# Mutating an antibody Fv against a plant lipid-transfer protein

The starting design is an antibody Fv that sits across a patch of helix and loops on a non-specific lipid-transfer protein from a flowering plant.

Target: MAREKSVMCMVMVLGVASIIRGTGAAEECSTVTALVAACSSFVNYGTPDPTPGAPCCVAMTTLSNIASSTEMRQAVCRCVMDLITTYNPNATAIATLPGFCGVSLGFTIDPNTDCE

Starting Fv: VH: EVQLQESGPSLVKPSQTLSLTCSVTGDSITSGFWSWIRKFPGNKLEYMGYIGGDGSTYYHPSLKSRISITRDTSKNQYYLQLNSVTTEDTATYYCARGRLYYWGQGTSVTVSS VL: DIVLTQSPATLSVTPGDSVSLSCRASQSINRNLHWYQQKSHESPRLLIKYGSTLESGIPSRFSGSGSGTDFTLSINSVETEDFGMYFCQQDNYFPLTFGGGTKLEIK

Structure prediction before any mutation:
Amino acid sequence: MAREKSVMCMVMVLGVASIIRGTGAAEECSTVTALVAACSSFVNYGTPDPTPGAPCCVAMTTLSNIASSTEMRQAVCRCVMDLITTYNPNATAIATLPGFCGVSLGFTIDPNTDCE
Amino acid sequence: EVQLQESGPSLVKPSQTLSLTCSVTGDSITSGFWSWIRKFPGNKLEYMGYIGGDGSTYYHPSLKSRISITRDTSKNQYYLQLNSVTTEDTATYYCARGRLYYWGQGTSVTVSS
Amino acid sequence: DIVLTQSPATLSVTPGDSVSLSCRASQSINRNLHWYQQKSHESPRLLIKYGSTLESGIPSRFSGSGSGTDFTLSINSVETEDFGMYFCQQDNYFPLTFGGGTKLEIK
């Protein structure tokens, strides 16, 4: 089960990248959603605090690497704002999540963020 | 164990800038988030803002025009600057880690002529 | 801003009494309400996080309940070291806000 989940995560990341190039914006957020989901306890409930090296912060590092260009940063930003609208997470938890992991996404997570 | 210690002047004149330092031991300020809070006479607490492990900042809207929170990661310190102070800024100032689970001992600052 | 209203402002009790302190939020903050104790000349000490989770090292006579807008801190059989100020704090929305406090004092 754990081995299958790890393989599915890697396959899904690679497959989503290919699909995004070929099919458009709707599938771009499935990778971002999966990566943020590694932090779901903290994002929804504010606890436990994420630590560098734990699965949550490993996923956040991956997300930061994906957001490395202006175009990809804007796409990641839109996906994160969609997550906030869809799931209504703890506002202060999701805003502080990059800082807990010591990574920068290149944008601030708050209701007034303009991704463009 | 994480420890936070505030330092800075105990007396500041009106219209000047209040500058405080929080020295952190037992953890790195390059992860987590690091806050400033103040307690006014009469026991009212106000959250002032934070600096994150990524260097991002948040400031309370009422202070946004006057406040700056910065850091020096090589010293493991973060700083509060509050410009154009008045007697209403007289308070005990605290630094705090995370979701306010760990607090410094506090430093008393009086703004007076 | 989320306003947290604590009541009563002062609570005078004899050691051994059981008490309840109230905190009300101006809108729902889910369970994102935390309780602190502050004694004279000390920094605030976290007692209860997320409405009802007891912080490690805090005596079991402290408990918390509530969600949404209505929250209660209970102290079963108050001890002399419990006298001081009690604050609630929310972190569901920025800015983080605190209640005005309840002073627990000896009768």

Numbering runs sequentially along each chain. Heavy-chain F33 and Y50 rest against the target's helical T96, while heavy-chain G32 makes a backbone-to-backbone hydrogen bond with target G99. Heavy-chain R99 and the backbone of light-chain D91 both hydrogen-bond to target T92, and light-chain Y50 and N32 bond to the target's loops at G46 and N90, respectively.

All structures here are computer models, and the binding effects are predicted from them rather than measured. Each candidate is built on, and compared with, the best design so far, called the baseline.

## Heavy-chain G32D

The G32D variant looks like neither a better nor a worse binder than the baseline in the prediction. This CDR-H1 position loses its backbone bond to target G99, and the Fv shifts. Several heavy-chain contacts disappear, but others form, including a salt bridge from heavy-chain R99 to target D49. The gains may offset the losses, and the baseline stays.

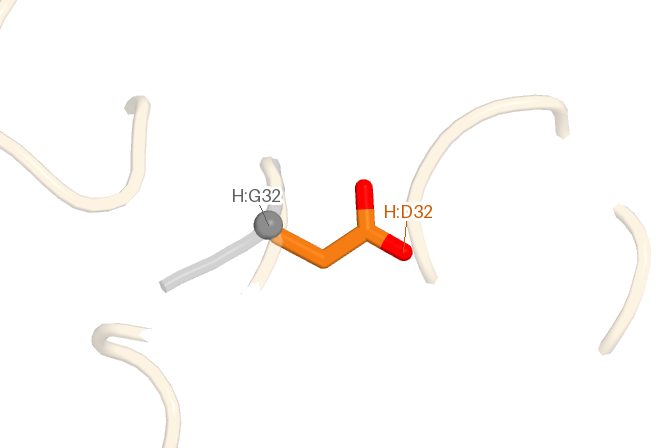
Heavy-chain G32D, with no target residue near enough to draw; close-ups show old side chains in gray, new ones in orange and target residues in blue. Each close-up shows one of several predicted models, with close polar atoms joined by dashes; only those that persist from model to model count as bonds in the text.

## Heavy-chain G32D + light-chain R31K + D91H

Relative to the baseline, these mutations make the predicted interaction much weaker. The model cannot place the Fv reliably. G32D alone was about neutral and light-chain R31 had no steady contact, so suspicion falls on D91H beside target T92, though nothing isolates it.

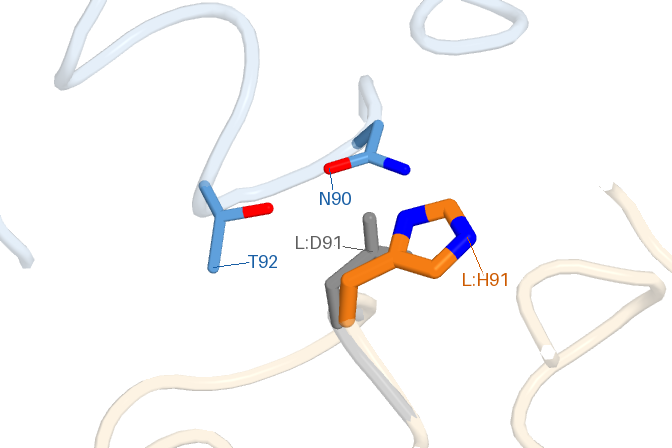
Light-chain D91H, overlaid on the earlier pose near target N90 and T92.

## Heavy-chain D54L + R99S + light-chain F94H

In the model, this trio appears to compromise binding severely, leaving no dependable pose. All three original residues touch the target: heavy-chain D54 at G99 and S104, heavy-chain R99 at G46 and T92, and light-chain F94 at T92 and A95. Serine is probably too short to replace arginine's reach, but any of the three could be responsible.

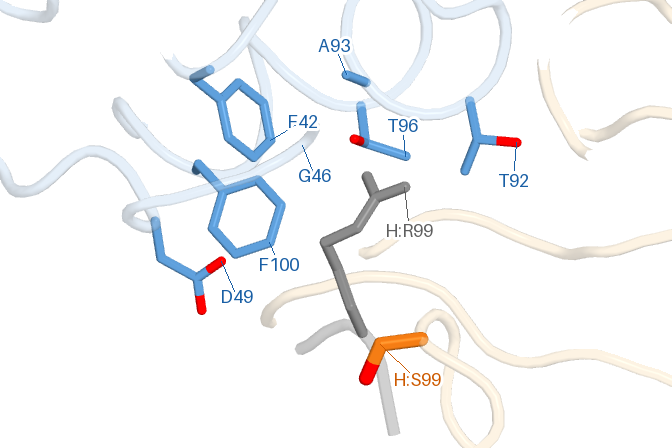
Heavy-chain R99S, with target residues including G46, D49 and T92.

## Heavy-chain T30D + Y50L + light-chain D91F

This variant looks like a far worse binder than the baseline computationally, and its placement is uncertain. Heavy-chain T30 only grazed the target. The other mutations remove a ring lying against target T96 and add one near target T92, and their effects cannot be separated here.

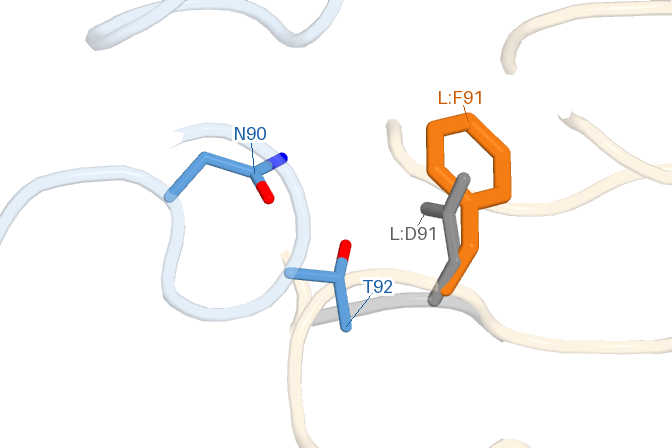
Light-chain D91F beside target N90 and T92.

## Heavy-chain D54R

Against the baseline, D54R makes the modelled interaction much weaker. The CDR-H2 aspartate lay against target G99 and S104, whereas arginine yields no trustworthy pose. Its bulk or positive charge may be a poor fit where the target's helix gives way to a loop.

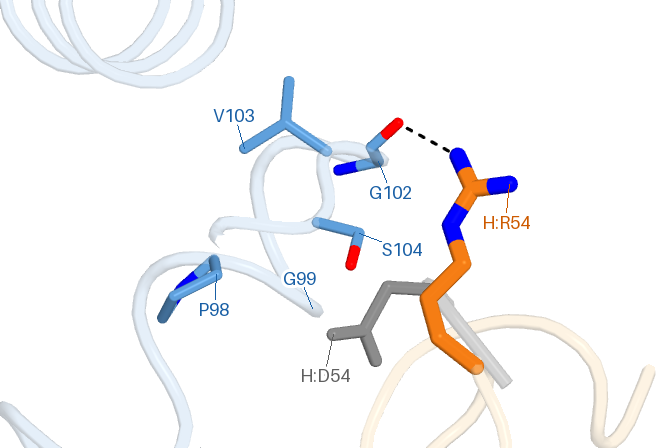
Heavy-chain D54R near target P98, G99, V103 and S104.

## Light-chain F94S

By the calculation, F94S appears to damage binding badly, and no convincing arrangement emerges. The CDR-L3 phenylalanine covered target T92 and A95. Small, polar serine presumably leaves that helical surface uncovered.

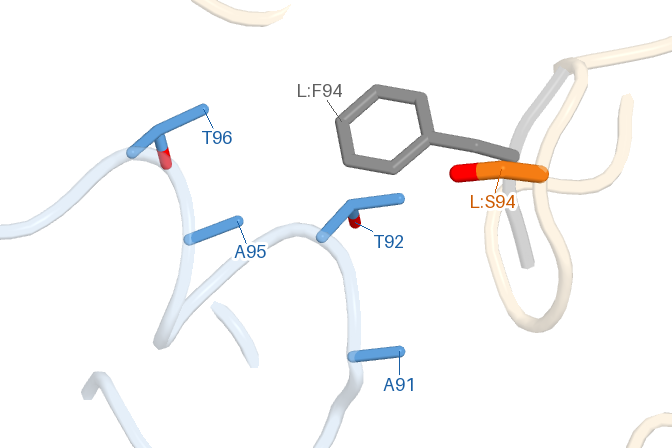
Light-chain F94S, overlaid on the earlier pose near target T92 and A95.

## Heavy-chain T30I + G32S + light-chain F94I

This variant looks like a worse binder than the baseline in the model, which again fails to settle on a pose. Isoleucine keeps light-chain 94 hydrophobic but lacks the flat ring, while G32S adds a side chain where the backbone meets target G99. Either could matter, as could the more peripheral T30I.

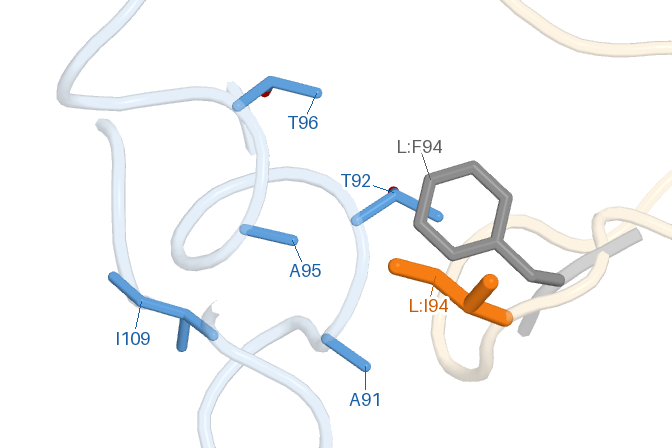
Light-chain F94I near target A91, T92, A95 and T96.

## Light-chain D91F

Relative to the baseline, D91F alone makes the predicted interaction much weaker. With no reliable pose, the fate of the backbone bond to target T92 is unknown. A bulky ring plausibly crowds this polar spot, and it may account for much of the loss in the earlier triple containing it.

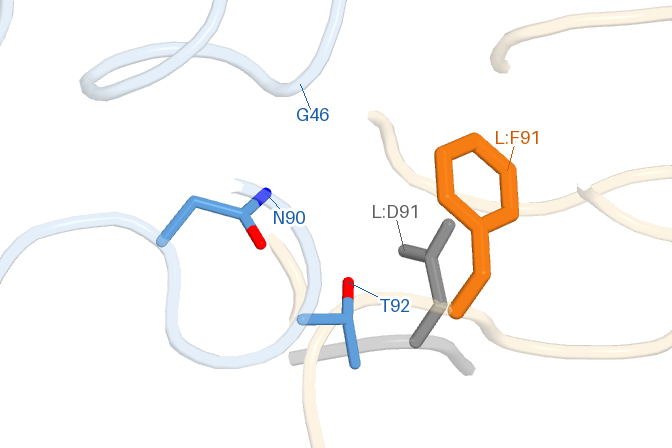
Light-chain D91F among target G46, N90 and T92.

## Heavy-chain F33R + D54E + R99H

In the prediction, this combination appears to boost binding. Heavy-chain R33 keeps phenylalanine's contacts with target T96 and F100, probably through the hydrocarbon part of its side chain. E54 retains the negative charge and reaches further, adding target P98 and V103 to G99 and S104.

In CDR-H3, H99 gives up arginine's bond to target T92, but hydrogen-bonds to target D49 and the G46 backbone and touches target F100. No single mutation can take the credit, and all three enter the new baseline.

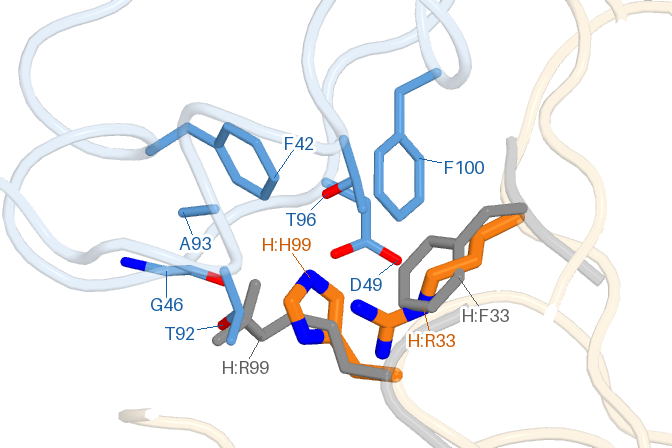
Heavy-chain R99H + F33R, with target residues including G46, D49, T96 and F100.

## Heavy-chain G32N + G98D + light-chain N32S

This variant looks like a much worse binder than the baseline when modelled. Light-chain S32 preserves the hydrogen bond to target N90, but heavy-chain N32 loses the backbone bond to target G99, and D98 only brushes target T96.

The Fv shifts, separating heavy-chain S31, R33 and Y50 from target P52, F100 and T96, respectively. Filling two glycine positions may prevent a close approach, with little gained in return.

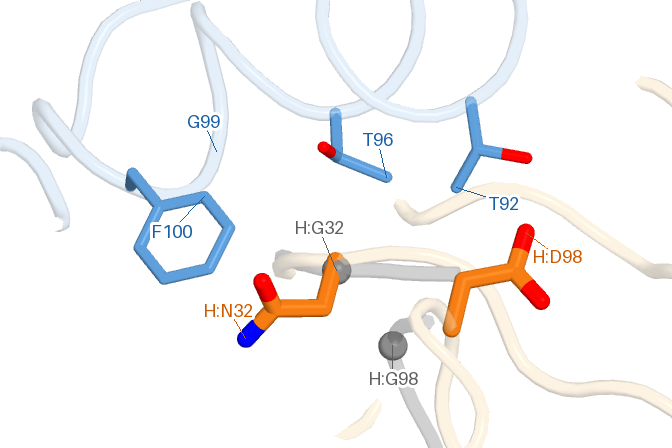
Heavy-chain G32N + G98D, with the old binder overlaid on the new pose near target T92, T96, G99 and F100.

## Heavy-chain R33L + E54R + light-chain Y50G

Compared with the baseline, these mutations make the computed interaction far weaker, and the binding mode is unresolved. Arginine at heavy-chain 54 already fared badly alone. This candidate also shortens the residue against target T96 and F100 and removes the CDR-L2 tyrosine that bonded to the target G46 backbone, so several causes are plausible.

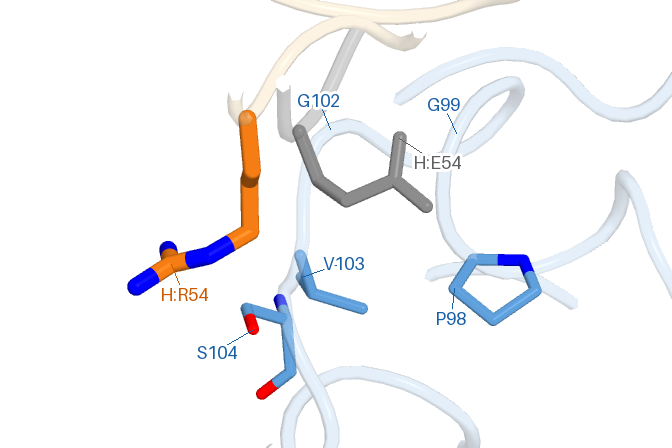
Heavy-chain E54R, overlaid on the earlier pose near target P98, G99, V103 and S104.

## Heavy-chain S31F

According to the model, S31F appears to improve binding. The CDR-H1 serine touched only target P52, while phenylalanine keeps that contact and extends to target C101 and G102. The ring likely buries nonpolar surface that serine could not reach. S31F joins the baseline.

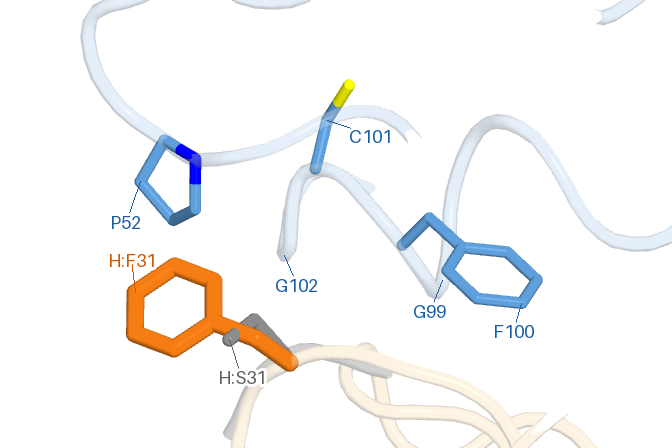
Heavy-chain S31F beside target P52, C101 and G102.

## Light-chain D91E

The D91E variant looks like a better binder than the baseline in the prediction. By now, D91 hydrogen-bonds to target T92 through both its backbone and its side chain. Glutamate keeps only the backbone bond, while nearby light-chain Y93 gains a contact with target A91. The longer acid may let CDR-L3 settle differently, but the contacts do not fully explain the gain. D91E is carried forward.

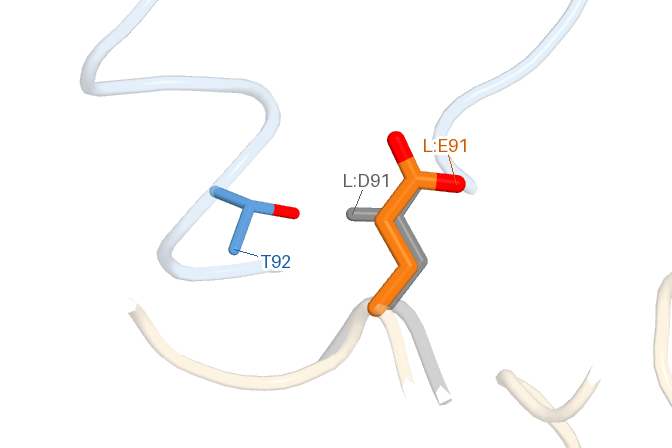
Light-chain D91E next to target T92.

## Light-chain F94K

Relative to the baseline, F94K makes the expected interaction much weaker, with no well-defined pose. The phenylalanine in this baseline lies against target T92 and T96. Lysine is long but flexible and charged, so its result, like serine's, suggests that this site prefers a broad nonpolar face.

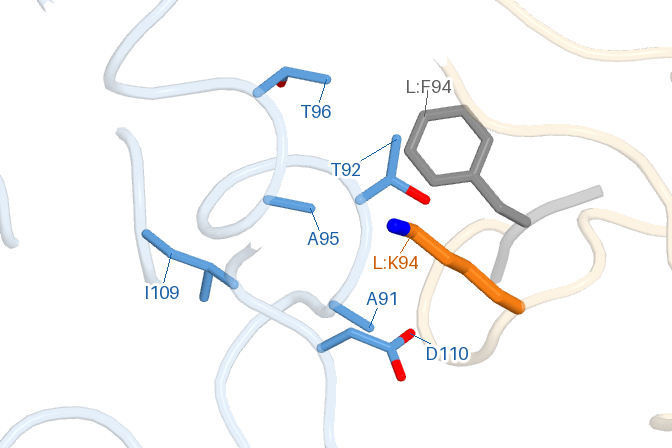
Light-chain F94K, with target residues including T92, A95 and T96.

## Light-chain E91W

In the calculation, E91W appears to compromise binding heavily. Tryptophan keeps the backbone bond to target T92 and adds contacts with target Y45, G46 and N90, and CDR-H3 gains contacts too. However, light-chain Y50 loses its bond to the target G46 backbone and its contact with T47, and heavy-chain E54 leaves target P98.

The large ring seems to make room for itself at the expense of existing interactions, which fits the D91F result. Touching more of the target does not guarantee a better prediction.

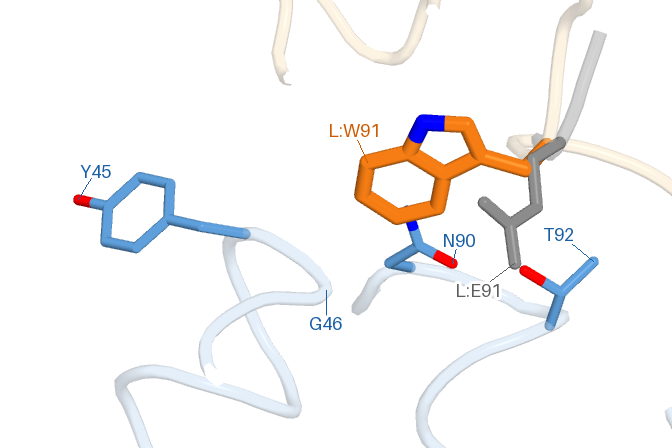
Light-chain E91W among target Y45, G46, N90 and T92.

## Heavy-chain F31R + G98S + light-chain L96F

This variant looks like a far worse binder than the baseline in the model, and no credible pose is found. F31R removes the ring against target P52, C101 and G102. The other mutations enlarge residues that only skimmed target F100 and T92, so lost packing and crowding are both possible.

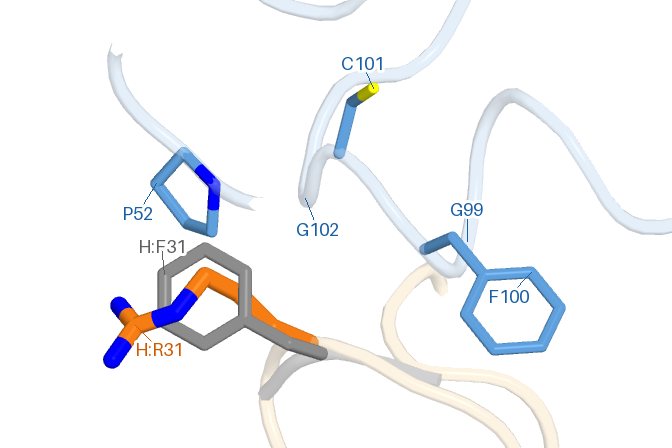
Heavy-chain F31R near target P52, C101 and G102.

## The final design and what the target wants

The best design combines heavy-chain S31F + F33R + D54E + R99H with light-chain D91E. It is predicted to bind far better than the starting Fv, and its modelled interface is well defined.

Final Fv: VH: EVQLQESGPSLVKPSQTLSLTCSVTGDSITFGRWSWIRKFPGNKLEYMGYIGGEGSTYYHPSLKSRISITRDTSKNQYYLQLNSVTTEDTATYYCARGHLYYWGQGTSVTVSS VL: DIVLTQSPATLSVTPGDSVSLSCRASQSINRNLHWYQQKSHESPRLLIKYGSTLESGIPSRFSGSGSGTDFTLSINSVETEDFGMYFCQQENYFPLTFGGGTKLEIK

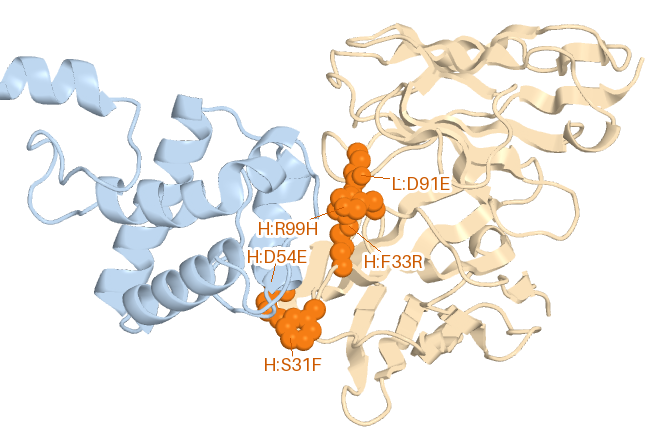
The final complex, with the target in pale blue, the Fv in pale orange and the mutated side chains as orange spheres.

The predictions favor aromatic rings at two sites: heavy-chain 31 against target P52, C101 and G102, and light-chain 94 against target T92 and T96. They favor acids at heavy-chain 54 and light-chain 91, with glutamate at both in the best design, although only the light-chain substitution was tested alone.

Heavy-chain R33 over target T96 and F100, and H99 bonding to target G46 and D49, are supported as a set with E54. Both Y50 residues also carry the interface, the heavy-chain one at target T96 and the light-chain one at G46 and T47, though neither was changed alone. Glycine at heavy-chain 32 preserves the backbone bond to target G99, but aspartate there was about neutral in the starting design.

The clearest things to avoid, according to the predictions, are arginine at heavy-chain 54, large aromatics at light-chain 91, and small polar or positively charged replacements for light-chain F94.